# Nanobody substitutions against an iron-sulfur cluster biosynthesis protein

The surface this nanobody covers is a helix and its neighboring strands and loops on an iron-sulfur cluster biosynthesis protein from Actinomycetes. All structures and binding effects here are computed, and would need experiments to confirm them.

Target sequence: MLVLTPAAVEAVRAVTSAPNIPESAGLRIGSSGDGQGTLQLSAAEQPSEGDQVVEGEGARVFLEPRVADFLDNKTLDVQLDEQGTAHFLLLDQA

Starting nanobody: QVQLQESGGGLVQPGGSLRLSCAASGFYSPFFVDSWVRQAPGEGREWVSRITSREGTTYYADSVKGRFTIARDNVKNTLYLLMDSLKSDDTAVYYCARVLYVIGMPPLNETWGQGTQVTVSS

Structure prediction before any mutation:
């Protein structure tokens, strides 16, 4: 199962903190479709049909079925660059 | 739900000082980027300053460098703008704004306050 670092939990909670965002909202991880295996992130008000839901500590992550198995042994982390832009990264679980 | 409310504006003489506050309600995150933006009468909005991380990396427009200081109190969820050496050109409505930037996504959670008037006159 995908695991989130404490920093990633905080970043995902920030993604869903906007006005008028429902409590069911989360960060969706899917395939970008670019043929490079690149993942695409989006804010979603609810999971799409078939999405795996990873939830804890007020953070929700929705995994598109095409990427869910790939992410099963990964840890989601986040770093800020010098401009304050958040970069999500994937790490292998130990 | 994040909401922003500015305060601390007023009338001040050239060379004077003001401290603006922006109280945020709701969820705080160290990932939020907070900004001050001003709009003078008959003009477009001008970015004044921003603060980008919990360590407080700051940026200033050239027009305010050395005179204005942005600060953030993460415990009180409050953004400040300390304005020194004020000039008549600083007369404007000052807004605070909060945004989340994530690589590969458009700007998220953009929230603006209603503004506070600063008037610098002799």
């Amino acid at each position: 199962m995908l695991v989130l670092t404490p920093a990633a939990v905080e970043a995902v909670r920030a993604v869903t903190s906007a006005p008028n965002i429902p409590e069911s909202a989360g960060l969706r991880i899917g395939s970008s479709g670019d043929g490079q295996g690149t993942l695409q992130l989006s804010a979603a008000e609810q999971p799409s049909e078939g999405d795996q839901v990873v939830e804890g500590e007020g953070a929700r992550v929705f995994l598109e079925p095409r990427v869910a198995d790939f992410l099963d042994n990964k840890t989601l982390d986040v770093q800020l660059d010098e401009q304050g832009t958040a970069h999500f990264l994937l790490l292998d679980q130990a | 739900q994040v909401q922003l409310q500015e305060s601390g504006g007023g009338l001040v003489q050239p060379g004077g000082s003001l401290r603006l506050s922006c109280a945020a309600s709701g969820f705080y995150s160290p990932f939020f980027v907070d900004s001050w933006v001003r709009q003078a009468p008959g003009e477009g909005r001008e970015w004044v300053s921003r603060i980008t991380s919990r360590e407080g990396t700051t940026y200033y427009a050239d027009s305010v460098k050395g005179r204005f200081t942005i600060a953030r109190d993460n415990v009180k969820n409050t953004l400040y703008l300390l304005m020194d050496s004020l000039k008549s050109d600083d007369t404007a409505v000052y807004y605070c704004a909060r945004v989340l930037y994530v690589i590969g996504m458009p700007p998220l959670n953009e929230t603006w306050g209603q503004g506070t008037q600063v008037t610098v006159s002799s």

Numbering runs sequentially along each chain, without an antibody scheme. CDR1, CDR2 and CDR3 are the nanobody's binding loops.

## F31N

Is F31N likely to reinforce the interaction with the target?

No, it likely undermines it severely. In CDR1, Phe31 lies against the target's Glu10, Ala11, Val78 and Leu80, whereas the asparagine variant cannot be placed reliably. A small polar amide probably cannot cover this largely nonpolar patch.

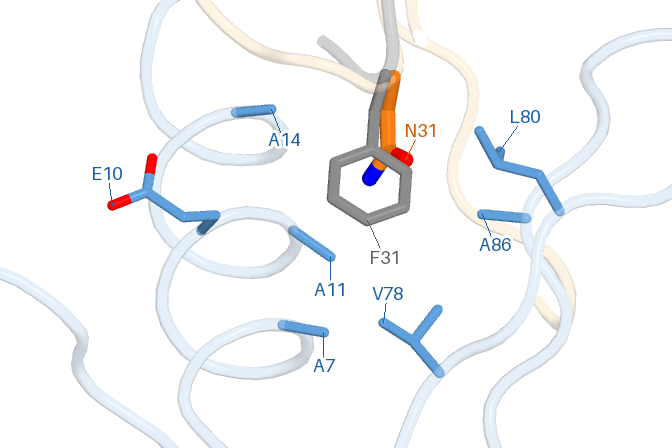
F31N laid onto the earlier pose, with the old side chain gray, the new one orange and target residues, including Ala11, Val78 and Leu80, blue. Only one of the repeated predictions is pictured each time, with dashes for its possible hydrogen bonds; only those that persist from model to model count as bonds in the text.

## T52I

True or false: would T52I cost the binder some binding?

False; predicted binding improves, and T52I is carried forward. Both side chains at this CDR2 position rest on the target's Gln83 and Gly84. Isoleucine keeps threonine's branching but has more nonpolar surface, which may fit this loop better.

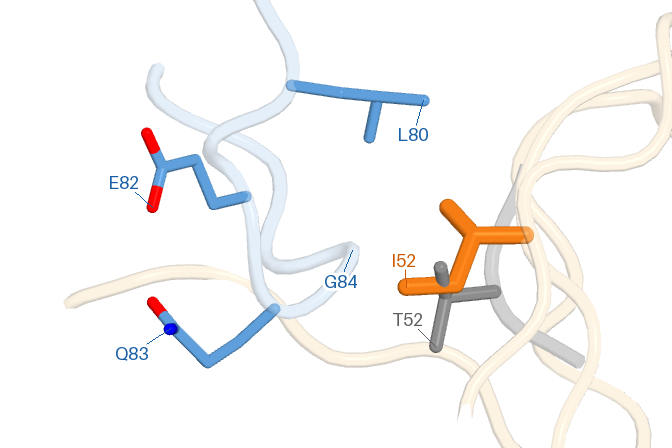
T52I beside target residues Gln83 and Gly84.

## F31I

Could F31I boost affinity for the target?

No, it likely reduces it. Isoleucine keeps the target's Ala11 and Leu80 and adds Ala86, but loses Ala7, Glu10 and Val78. Nonpolar character alone seems insufficient without the ring's reach.

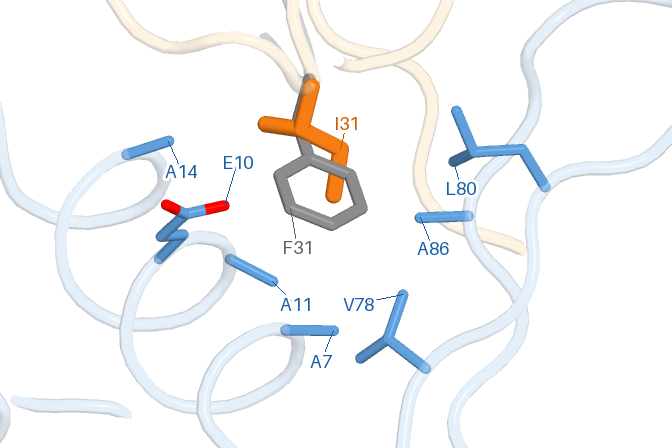
F31I among target residues Ala7, Glu10, Ala11, Val78 and Leu80.

## F32M+L108F

In what direction, if any, would F32M+L108F move binding?

Sharply downward, the prediction says. Phe32 in CDR1 and Leu108 in CDR3 cover the target's helix at Ala14 and Val15, respectively, and the variant has no dependable pose. Both replacements are nonpolar, so shape may be the problem, though neither can be blamed alone.

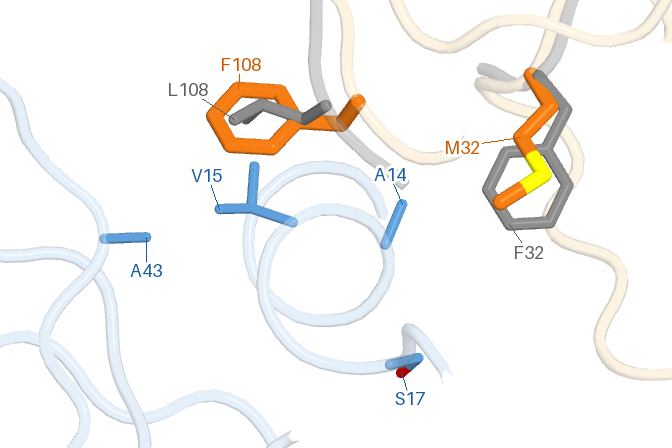
F32M+L108F near target residues Ala14 and Val15.

## R50Y

True or false: would R50Y outperform the best design so far?

False, it is predicted to bind far less well. Arg50 in CDR2 hydrogen-bonds to the target's Gln83 in the starting design but only grazes it in the best design so far. So light a contact does not explain why tyrosine leaves the complex uncertain.

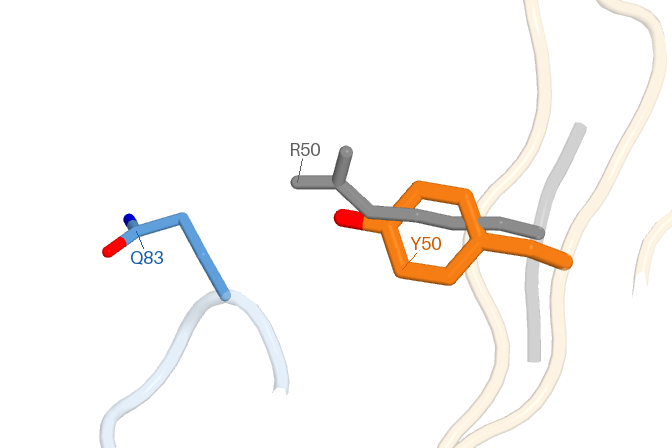
R50Y beside target residue Gln83.

## F32D

Is F32D likely to strengthen the interaction?

No, it likely weakens it greatly. The binder's Phe32 sits on the target's Ala14, and with aspartate no convincing complex emerges. Placing a charge against that methyl group is probably costly.

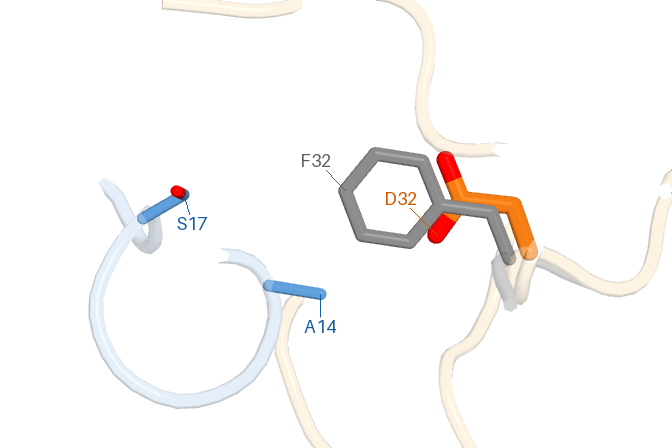
F32D near target residues Ala14 and Ser17.

## F31W

True or false: would F31W sacrifice some binding?

False; predicted binding stays about the same, and the binder keeps Phe31. Tryptophan retains phenylalanine's contacts, reaches the target's Gln79 and Ala86, and hydrogen-bonds to Glu10. The patch appears to accept either aromatic side chain, with no evident reward for the extra contacts.

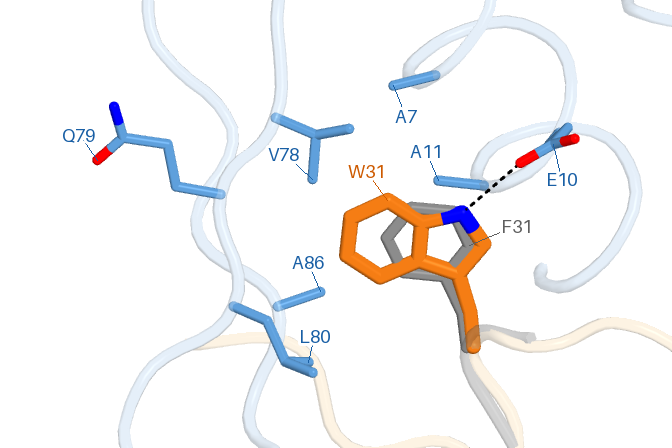
F31W among target residues Glu10, Val78, Gln79, Leu80 and Ala86.

## V102Q

Could V102Q tighten the binder's hold?

No, it likely loosens it drastically. Val102 in CDR3 meets the target's Phe88, while the glutamine variant has no reliable placement. A longer, polar side chain probably suits that ring poorly.

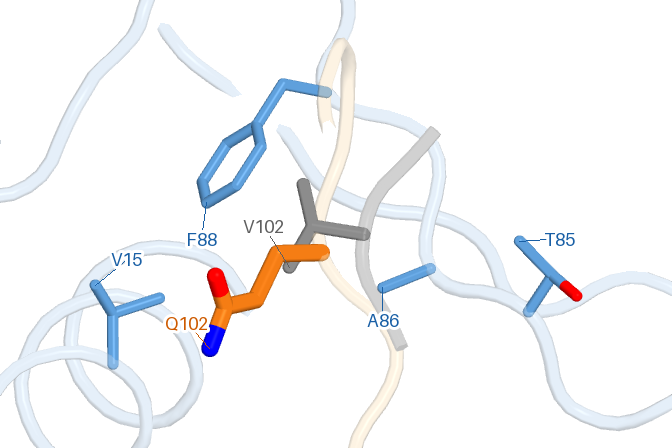
V102Q near target residues Val15 and Phe88.

## I52L

Which way, if at all, would I52L move binding?

Downward, by prediction. Leucine touches the target's Gln83 and Gly84 just as isoleucine does, so the contacts do not explain the loss. Branching closer to the backbone may fit better here.

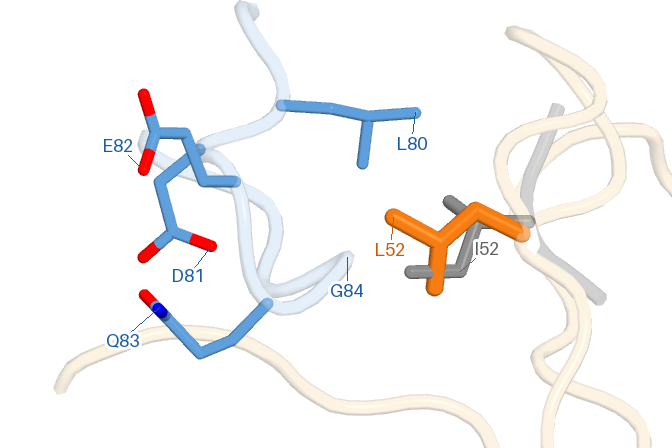
I52L beside target residues Gln83 and Gly84.

## F31D+N109W

True or false: would F31D+N109W beat the best design so far?

False, it is expected to fall far behind, with no trustworthy pose. The binder loses both the Phe31 ring and CDR3's Asn109, which hydrogen-bonds to the target's Ser17 and Ala14 backbone. The earlier position 31 results make aspartate a suspect, but the two effects are not separated.

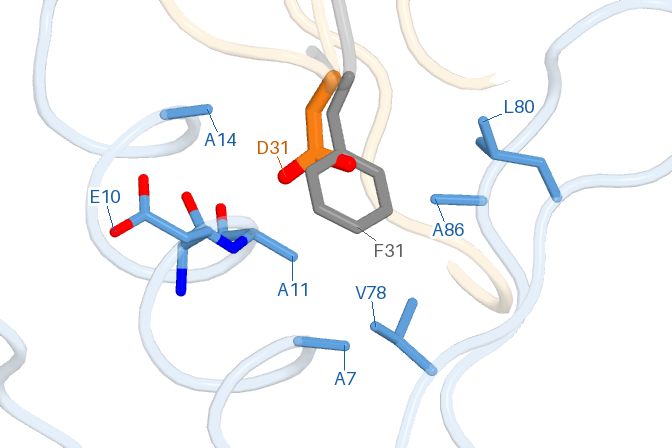
F31D laid onto the earlier pose, near target residues Glu10, Val78 and Leu80.

## I103V+T111Y

Is the interaction likely to be reinforced by I103V+T111Y?

No, it is likely undermined. In CDR3, Val103 keeps isoleucine's contacts with the target's Thr85 and His87 and its backbone hydrogen bond to Ala86. The binder's Thr111 has no steady contact, whereas Tyr111 touches the target's Pro19 and hydrogen-bonds to its Ser17 backbone. These contacts leave the decline unexplained.

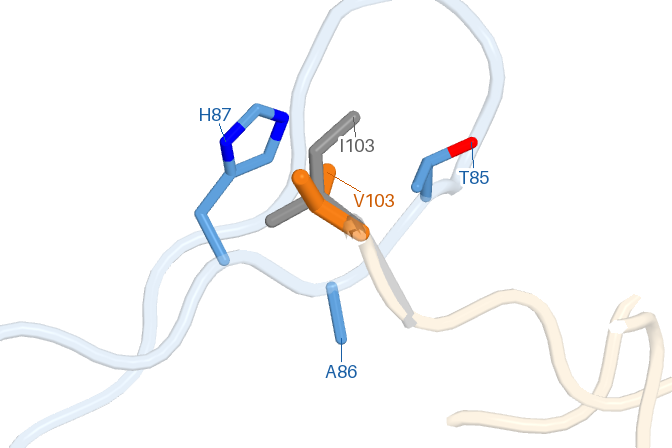
I103V beside target residues Thr85, Ala86 and His87.

## S53G+Y59R

True or false: would S53G+Y59R weaken binding?

False; computed binding improves, and both CDR2 substitutions are carried forward. Ser53 has no steady partner, while glycine brushes the target's Leu80. The binder's Tyr59 hydrogen-bonds to the backbone of the target's Glu82, a residue that arginine only skims. Loop flexibility or charge attraction might help, but neither substitution is tested alone.

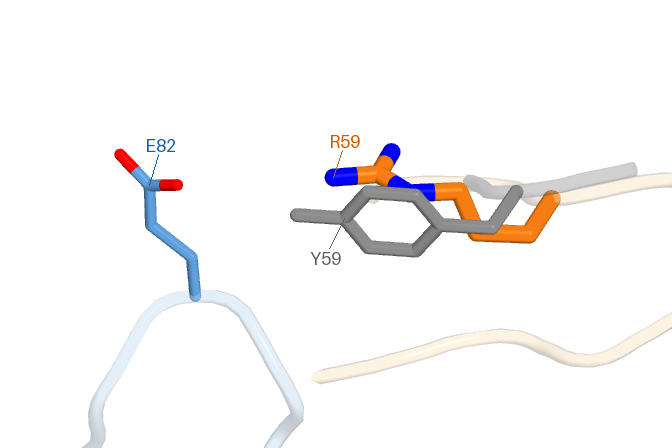
Y59R beside target residue Glu82.

## F27N+S29P

Could F27N+S29P raise affinity?

No, it likely lowers it steeply. In CDR1, Phe27 lies along the target's Arg13, Ala14 and Ser17, and Ser29 grazes the target's Glu10 and Ala14. The variant's placement is uncertain, perhaps because the ring is gone, because proline constrains the loop, or both.

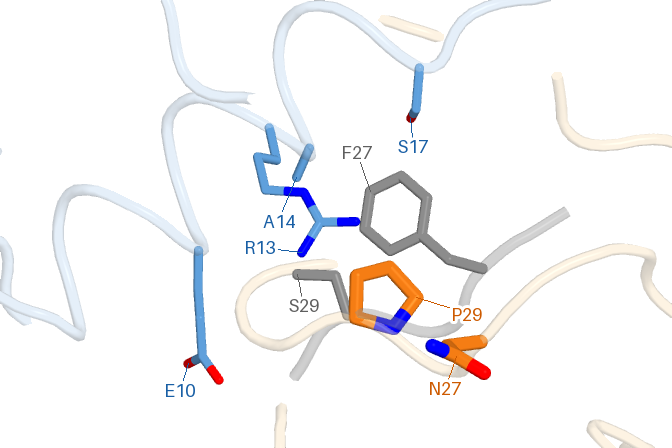
F27N+S29P laid onto the earlier pose, near target residues Glu10, Arg13, Ala14 and Ser17.

## I103A+N109P

In what direction, if any, would I103A+N109P shift binding?

Predicted binding stays roughly put, and the pair is not kept. At binder position 103, alanine preserves the backbone bond to the target's Ala86 and the His87 contact, but loses Thr85. At 109, proline trades hydrogen bonds with the target's Ala14, Val15 and Ser17 for contact with Pro19. The effects could be small or could cancel.

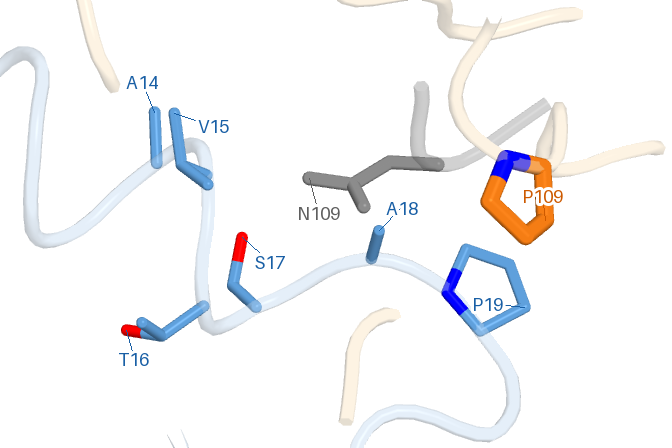
N109P near target residues Ala14, Val15, Ser17 and Pro19.

## V102A

True or false: would V102A outdo the best design so far?

False, its modelled binding is far weaker. The binder's Val102 rests against the target's Phe88, while alanine only brushes Thr85, Ala86 and Phe88. Together with V102Q, this suggests a need for nonpolar bulk.

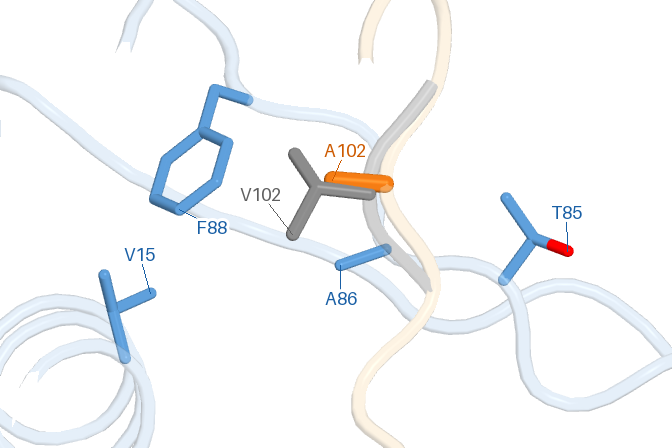
V102A near target residues Thr85, Ala86 and Phe88.

## M105S

Is M105S likely to reinforce binding?

No, a large loss is predicted. Met105 in CDR3 stretches across the target's Leu41, Ser42 and Ala43, while serine scarcely reaches Leu41. It is probably too short and polar to cover this strand.

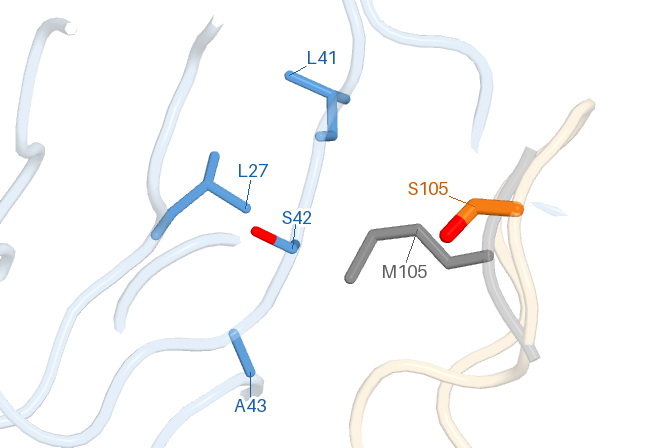
M105S near target residues Leu27, Leu41, Ser42 and Ala43.

## I103A

True or false: would I103A alone cost some binding?

False; predicted binding improves, and I103A is kept. Alanine gives up the target's Thr85 but retains His87 and the backbone bond to Ala86. The contacts do not explain the gain, though a smaller side chain may ease backbone pairing. By comparison, N109P appears to cancel this benefit in the earlier pair.

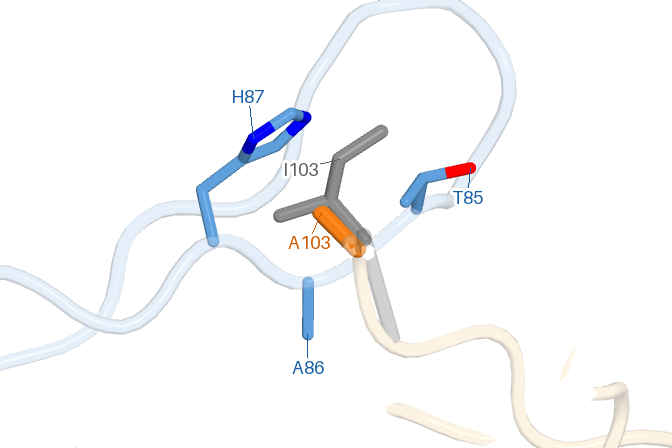
I103A beside target residues Thr85, Ala86 and His87.

## What does this target want from a binder?

The best design overall is T52I+S53G+Y59R+I103A: QVQLQESGGGLVQPGGSLRLSCAASGFYSPFFVDSWVRQAPGEGREWVSRIIGREGTTRYADSVKGRFTIARDNVKNTLYLLMDSLKSDDTAVYYCARVLYVAGMPPLNETWGQGTQVTVSS

Its predicted binding is far better than the starting design's, with moderate confidence in the modelled interface. In that model, the binder's Arg54 forms a salt bridge with the target's Glu10, and its Arg59 hydrogen-bonds to the target's Glu82 backbone.

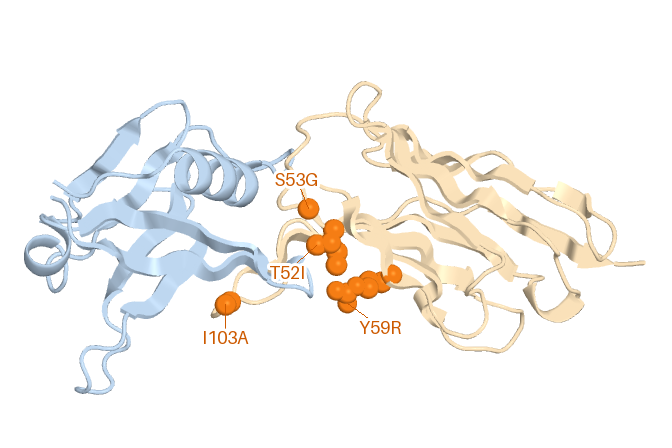
The whole final complex, with the target pale blue, the binder pale orange and the side chains that differ from the start as orange spheres.

The predictions favor an interface carried by CDR1 and CDR3. It has an aromatic side chain at binder position 31 spanning the target's helix and strand, valine at 102 against the target's Phe88, and methionine at 105 along the target's Leu41 to Ala43. They also favor phenylalanine at 32, isoleucine at 52, arginine at 50, and a small alanine at 103 with its backbone hydrogen bond intact. Support for the binder's Phe27, Gly53, Arg59, Leu108 and Asn109 is less direct, since it comes from paired substitutions.

The predictions disfavor the polar or charged replacements tried at 31, 32, 102 and 105, and smaller side chains at 31, 102 and 105. They reward nonpolar side chains of a suitable shape more reliably than they reward added contacts.